# Mutations in a minibinder against a PhnB protein

The starting design was a helical minibinder of 78 residues, modelled against an Actinomycetes PhnB protein, annotated as a putative DNA-binding 3-demethylubiquinone-9 3-methyltransferase domain protein. All structures and binding effects described here were predicted by computation, not measured in the laboratory.

Starting design: MSRRARRYLRAFRRELEEARREIEASGLDVAEALRSSDGLYALARFAKAILMRVPEEDLREVRERMVRIHYEIVFRRR

Target: MRARRRVPPGAAGRHRPAPPPEEARMSVRLNPYLHFESTGREALEFYRSVLGGELQIMTFGDMGAEGPVPPPEGVMHGYLETPDGFVLMASDGEPGREAGAPTGISVSLSGDDPGKLGGWFTALAEGGTIDVPFEKQMWGDLFGQVTDRFGVRWLGNAADPQA

Predicted complex (target, then binder):
């Protein structure tokens, strides 16, 4: 009798994780897939350092590459999933095959936490170019644009809770 | 591992087996062709398609199994 009551809901609740936020099922997903010439690992590690999360990389070396093309350390496929539920994927492409790639694309980070978005924006700008400083705009939001040191374009937009 | 992830691994094996047969029928060395620059980039396109669809909880195991499947097929004796 005592052992029955010893299976306490509190202990179950303590080691029962909170339900995850509503997240996309594997039925559909939209995420950036970034193409690099040779810097895919460095870029993904940088994005993990900014956004957090779990990074998984398969290299050309994992599939028997000995070099020099593709180099064994080159990213065949990289996957970053962040605590906020963002997914970024990337690979190192065949040299010269990225010529004529589309332009006019930015990765947008938006929300209602100016501290968080400002922190992300500042970190993404490290070694890059601030195209539009992350500052309050006439409509009340904080907004900025940065091209990071790997050439990826980012937008930041934060609703100002004091507006 | 999910049924979907197992299906993707079976598809990966099947495609590599077919590529091996075509290379052998052409009189070429399988390991040389599949580990060449062109072979690795072609493999990368196919591997990407699988890895993009595998659930995150299966991704490490699928990656590891793809490496083993590749080794088995590329270095299998005739």
């Amino acid at each position: 009798m005592r052992a029955r009551r010893r299976v306490p809901p509190g202990a179950a609740g303590r080691h029962r994780p909170a339900p995850p936020p509503e997240e996309a099922r594997m039925s559909v997903r939209l995420n950036p897939y970034l193409h690099f010439e040779s810097t895919g690992r460095e870029a993904l590690e940088f994005y993990r350092s900014v956004l957090g999360g779990e990074l998984q990389i398969m290299t050309f070396g994992d599939m028997g590459a000995e070099g020099p093309v593709p180099p064994p350390e080159g990213v065949m496929h990289g996957y970053l999933e962040t605590p906020d539920g963002f997914v970024l994927m990337a690979s190192d492409g065949e040299p010269g095959r990225e010529a004529g790639a589309p332009t006019g694309i930015s990765v947008s980070l938006s929300g209602d936490d100016p501290g968080k978005l400002g922190g992300w924006f500042t970190a993404l700008a490290e070694g890059g170019t601030i195209d539009v400083p992350f500052e309050k705009q006439m409509w009340g939001d904080l907004f900025g644009q940065v091209t990071d040191r790997f050439g990826v374009r980012w937008l930041g937009n934060a609703a100002d809770p004091q507006a | 591992m999910s049924r979907r992830a197992r299906r993707y691994l079976r598809a990966f094996r099947r495609e590599l087996e077919e590529a091996r047969r075509e290379i052998e029928a052409s009189g070429l060395d399988v390991a040389e062709a599949l580990r060449s620059s062109d072979g690795l980039y072609a493999l990368a396109r196919f591997a990407k398609a699988i890895l993009m669809r595998v659930p995150e909880e299966d991704l490490r195991e699928v990656r590891e199994r793809m490496v083993r499947i590749h080794y088995e097929i590329v270095f299998r004796r005739r």

Binder helix 3 placed L40, Y41, L43 and A44 against a patch containing target F60, M63, P70 and M76, while binder K48, L51 and M52 met the target's strands. Helix 4 ran from target Y79 and E81 past Q56 to M63, and R35 in helix 2 reached the target loop bearing G64 and E66. Each mutant was built on the running best, initially the starting design, and compared with it.

## 1. K48L+V54K

The K48L+V54K variant was predicted to be a far worse binder than the running best. Binder K48 had hydrogen-bonded to target S91, while V54, in a binder loop, had grazed target M26. The mutant could not be placed reliably on the target, so its contacts offered no explanation.

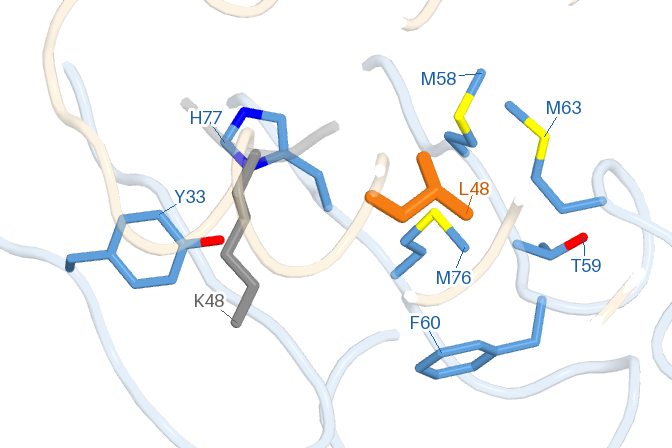
K48L laid onto the earlier design's pose, with the old side chain gray, the new one orange and target residues, including Y33, M76 and H77, blue. Dashes in these pictures mark polar contacts in a single prediction; a bond that most other predictions lack is treated as absent in the text.

## 2. E56Y+R60S

Carrying E56Y+R60S, the binder underperformed the running best in predicted binding. In helix 4, Y56 removed a negative charge near target E54 and E81 and lay against both, along with Q56 and Y79. Binder S60 kept a backbone hydrogen bond to target Q56 but lost the salt bridge to E54. Either mutation could have been responsible.

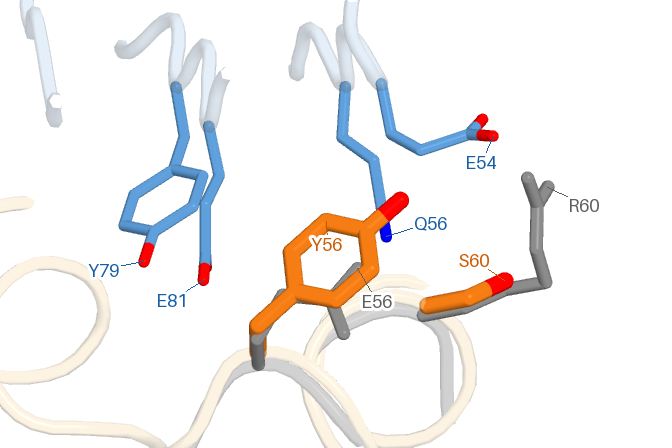
E56Y+R60S beside target E54, Q56, Y79 and E81.

## 3. S37P+E56M

The binder with S37P+E56M was expected to bind more avidly than the running best. In helix 3, P37 rested on target V69, which serine had only brushed. Binder M56 contacted target E54, Q56, Y79 and E81 without glutamate's like charge. Binder F12 also reached target M63, although binder Y41 lost target V69 and P95. Relief of repulsion or stiffening by proline may have helped. Both mutations were carried forward.

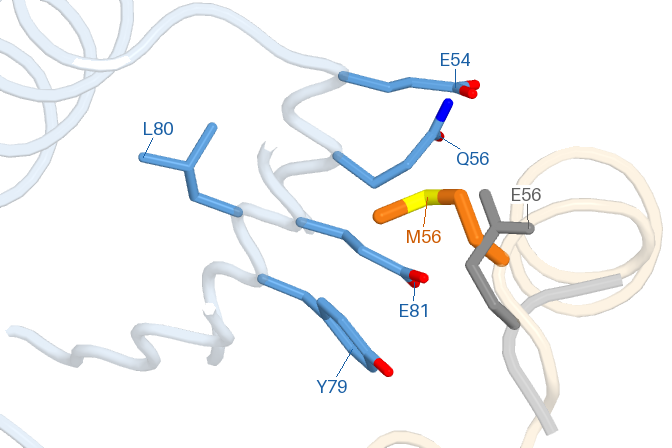
E56M among target E54, Q56, Y79 and E81.

## 4. L40N+L51Y

In the model, L40N+L51Y looked like a much poorer binder than the running best. Binder L40 had nestled against target M63, A65 and P70; asparagine touched F60 and P70 and hydrogen-bonded to the M63 backbone. Binder Y51 retained target M58 and H77. A polar amide in a nonpolar patch, or the bulkier ring, may have unsettled helix 3.

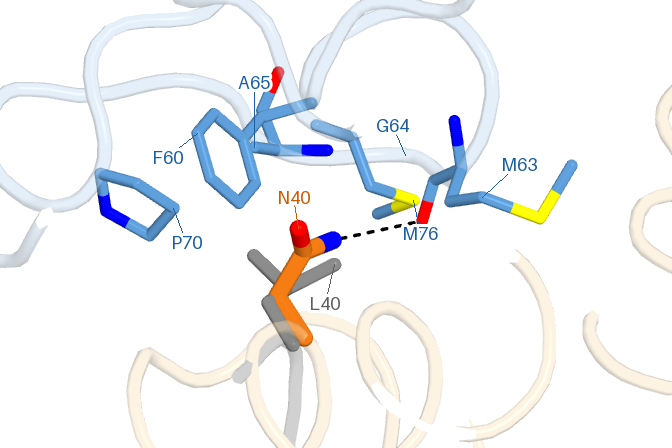
L40N near target F60, M63, A65 and P70.

## 5. Y41M+L51S

With Y41M+L51S, computed binding fell far below that of the running best. Binder Y41 had covered target F60, P70, G93 and E94, whereas methionine reached only F60. Binder S51 hydrogen-bonded to target H77 but lost M58. Reduced packing at both helix 3 positions was a plausible cause.

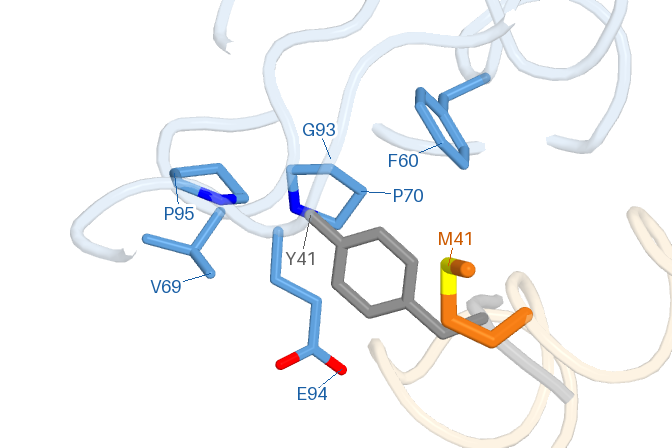
Y41M beside target F60, P70, G93 and E94.

## 6. R35I+Y41W

The R35I+Y41W mutant was predicted to bind less avidly than the running best. Binder W41 kept tyrosine's partners and added target P95. Binder I35 still touched target G64, but lacked arginine's hydrogen bond to that backbone and its salt bridge to target E66. These polar losses may have outweighed any benefit of the larger ring.

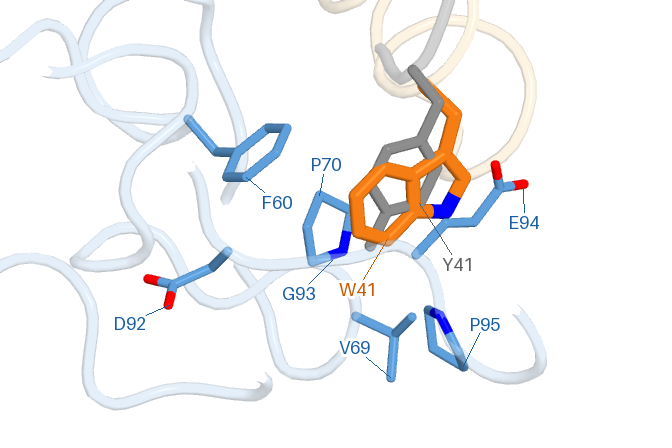
Y41W with target F60, P70, E94 and P95.

## 7. S26A+V67I

The modelled S26A+V67I variant looked like neither a better nor a worse binder than the running best, and was not kept. Position 26, in binder helix 1, made no lasting target contact before or after. In helix 4, I67 lay against target D62 as valine had, so the extra carbon apparently added little.

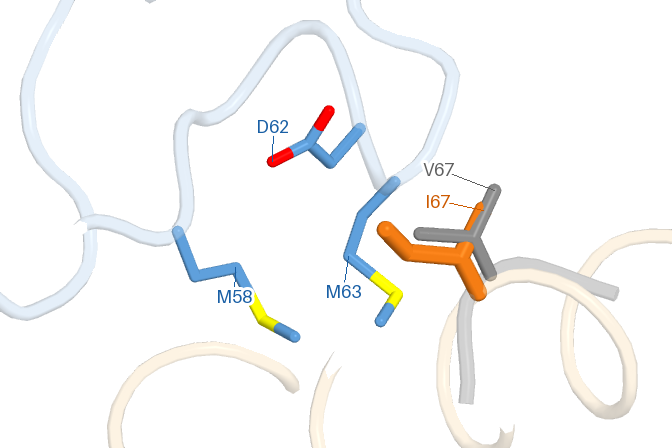
V67I near target M58, D62 and M63.

## 8. R35Y+L40D

Carrying R35Y+L40D, the binder greatly underperformed the running best in predicted binding. Binder Y35 touched target G64 but lost the hydrogen bond there and the salt bridge to E66. Binder D40 kept target A65 and P70 but lost M63. Burying a carboxylate against a nonpolar surface is costly, and may have compounded the losses at the loop.

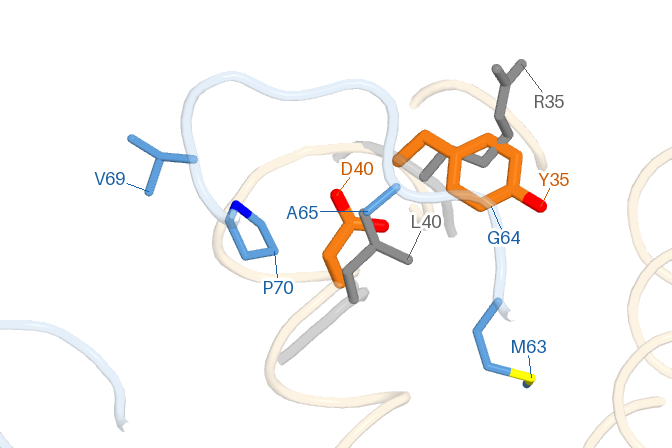
R35Y+L40D near target M63, G64, A65 and P70, with the old binder laid onto the new pose.

## 9. R35Y+L43S

The binder with R35Y+L43S was expected to bind far less avidly than the running best. Binder Y35 again lacked the polar links to target G64 and E66. In helix 3, S43 scarcely reached target M63, which leucine had packed against, and binder F12 and M66 also lost that methionine. Its thinner hydrophobic cover probably contributed.

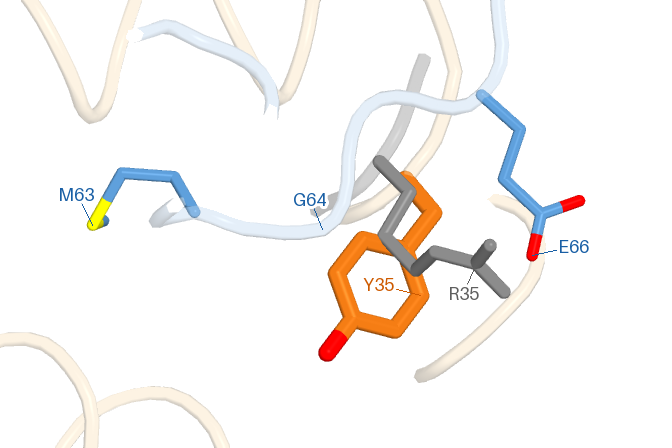
R35Y beside target M63, G64 and E66.

## 10. K48T+R60L

The K48T+R60L variant was computed to be a worse binder than the running best. Binder T48 kept lysine's packing against target Y33 and H77 but not its hydrogen bond to S91. Binder position 60 only skimmed target Q56 as either residue, making threonine's shorter reach the likelier cause.

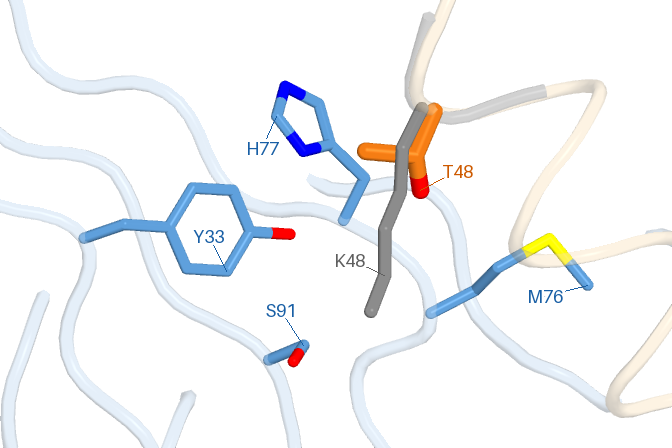
K48T among target Y33, M76, H77 and S91.

## 11. K48M+L51Y

With K48M+L51Y, predicted binding lagged far behind the running best. Binder M48 retained target Y33 but lost H77 and the hydrogen bond to S91. Binder Y51 added target Y79 to M58 and H77, yet binder A44 parted from target F60, and binder M52 from target Y33. Both losses had also accompanied L51Y in mutant 4, suggesting that the ring was poorly accommodated.

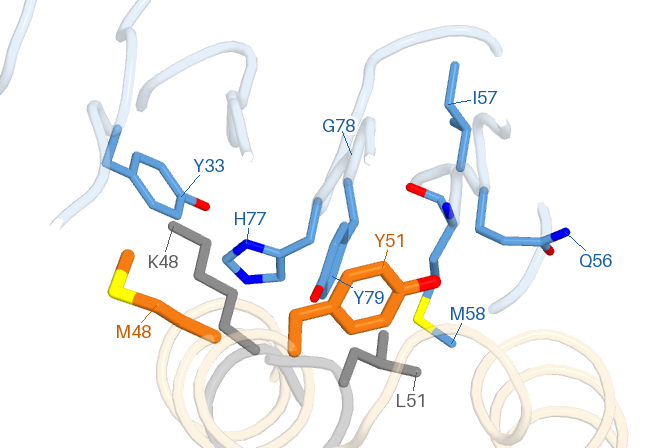
K48M+L51Y with target Y33, M58, H77 and Y79.

## 12. P37F+H70F

The P37F+H70F mutant was expected to bind much less tightly than the running best. Binder F37 kept target V69 and added P95, while binder A44 lost target F60. In helix 4, F70 still touched target M63 but could not form histidine's hydrogen bond to its backbone. That loss, or the bulk at binder position 37, may have been responsible.

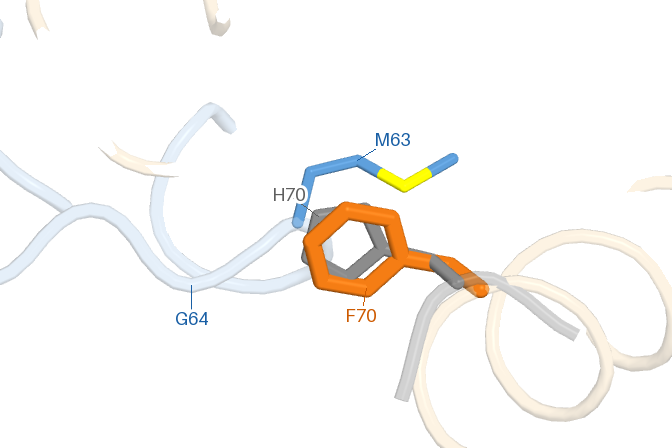
H70F beside target M63 and G64.

## 13. M56L+L59W

In the model, M56L+L59W looked like a weaker binder than the running best. Binder L56 kept target Y79 and E81 but lost E54 and Q56. Binder W59 extended beyond target Q56 and Y79 to I57 and H77. Nearby, binder R63 exchanged its hydrogen bond to target Q56 for a salt bridge to D62. The added contacts apparently did not offset the disturbance around target Q56.

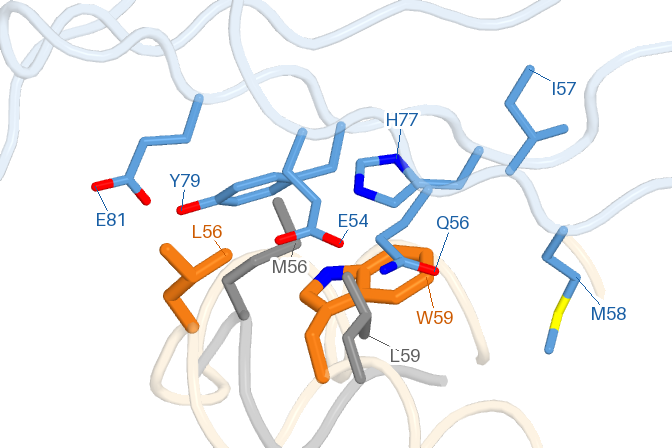
M56L+L59W near target E54, Q56, H77, Y79 and E81.

## 14. M52I+M66L

Carrying M52I+M66L, the binder underperformed the running best in computed binding. Binder I52 preserved the backbone hydrogen bond to target R29 and the packing against Y33 and M89. In helix 4, L66 met target M58 instead of M63. Binder F12 lost target M63 and binder L51 lost target M58, so the cost may have lain in this rearranged packing.

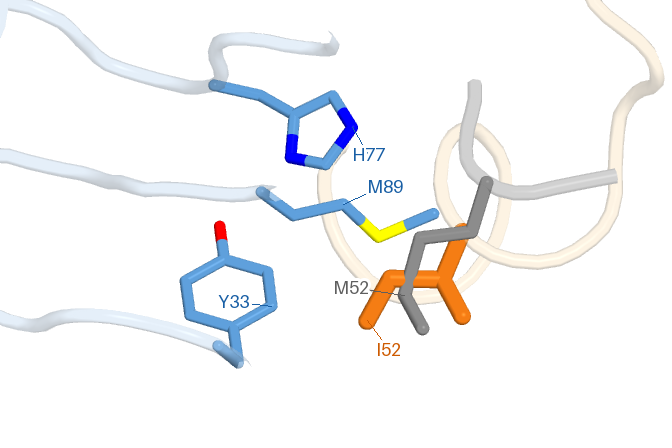
M52I beside target Y33, H77 and M89.

## 15. K48L+M52D

The binder with K48L+M52D was predicted to bind far less avidly than the running best. Its pose shifted. Binder L48 still touched target Y33 and H77 but could not hydrogen-bond to S91. Binder D52 kept target R29 and M89 but lost Y33. The missing amine and a new charge on a nonpolar surface could both have contributed.

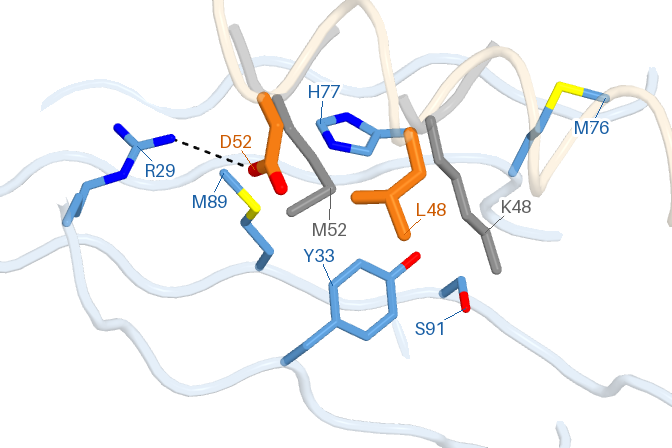
K48L+M52D among target R29, Y33, M89 and S91.

## 16. A44V+R60Y

The modelled A44V+R60Y variant looked like a far worse binder than the running best. Binder V44 met target F60 and M76 as alanine had, while binder Y60, like arginine, only grazed target Q56. Binder P37, K48 and M66 lost target V69, Y33 and M63, respectively. The branched valine may have wedged helix 3 away from a close fit.

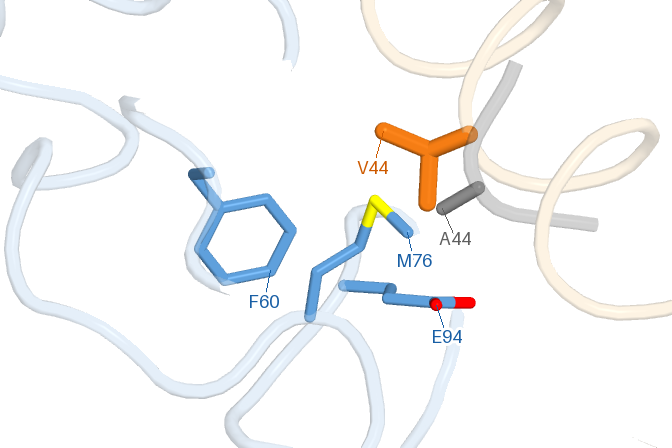
A44V with target F60, M76 and E94.

## 17. Y8A+L59Q

With Y8A+L59Q, the binder outperformed the running best in predicted binding. Position 8, in binder helix 1, had no persistent target contact as either residue, and binder Q59 lay against target Q56 and Y79 as leucine had. An amide may suit these partly polar neighbours, but the contacts did not explain the gain. Both mutations were carried forward.

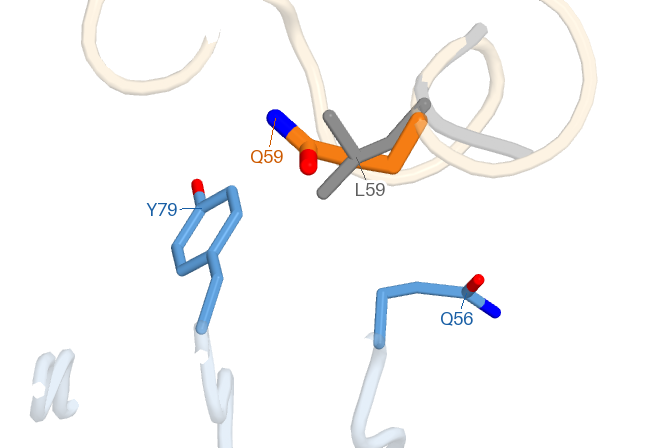
L59Q beside target Q56 and Y79.

## 18. M52T+R63M

The M52T+R63M mutant was expected to bind less avidly than the running best. Binder T52 kept target R29 and M89 and touched Y33. Methionine at binder position 63 lay along target Q56, I57 and M58, but lacked arginine's hydrogen bonds to Q56 and the I57 backbone. Binder K48 also lost its bond to target S91. These polar losses offered a plausible explanation.

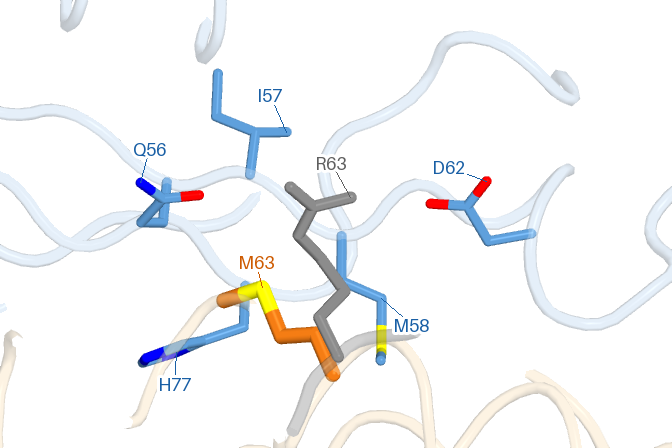
R63M near target Q56, I57, M58 and D62.

## The final design and what the target favors

The overall best was mutant 17, which carried Y8A+S37P+E56M+L59Q relative to the start. It was predicted to bind better than the starting design, with a confidently modelled interface.

Final design: MSRRARRALRAFRRELEEARREIEASGLDVAEALRSPDGLYALARFAKAILMRVPMEDQREVRERMVRIHYEIVFRRR

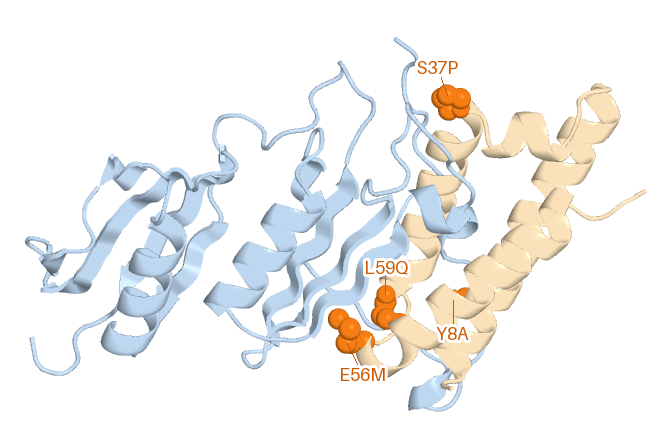
The whole final complex, with the target pale blue, the binder pale orange and the side chains that differ from the start as orange spheres.

Because mutations came in pairs, the preferences at individual positions remained inferences. The predictions favored a closely fitted, mostly hydrophobic face on binder helix 3: leucines at 40 and 43 against target M63, tyrosine at 41 across target F60 and P70, a small alanine at 44 against target F60 and M76, leucine at 51 on target M58 and H77, and methionine at 52 on target M89.

Around that face, they favored side chains able to make specific polar bonds: binder R35 to target G64 and E66, binder K48 to target S91, binder R63 to target Q56 and I57, and binder H70 to the target M63 backbone. The predicted gains came with proline at binder position 37 plus an uncharged methionine at 56, facing target E54 and E81, and with alanine at binder position 8 plus glutamine at 59.

The predictions argued against small polar or acidic residues at binder positions 40, 43, 51 and 52, extra bulk at 44 or 51, and replacement of the hydrogen-bonding side chains. Larger aromatic residues often touched more of the target, but no mutant that introduced one improved predicted binding.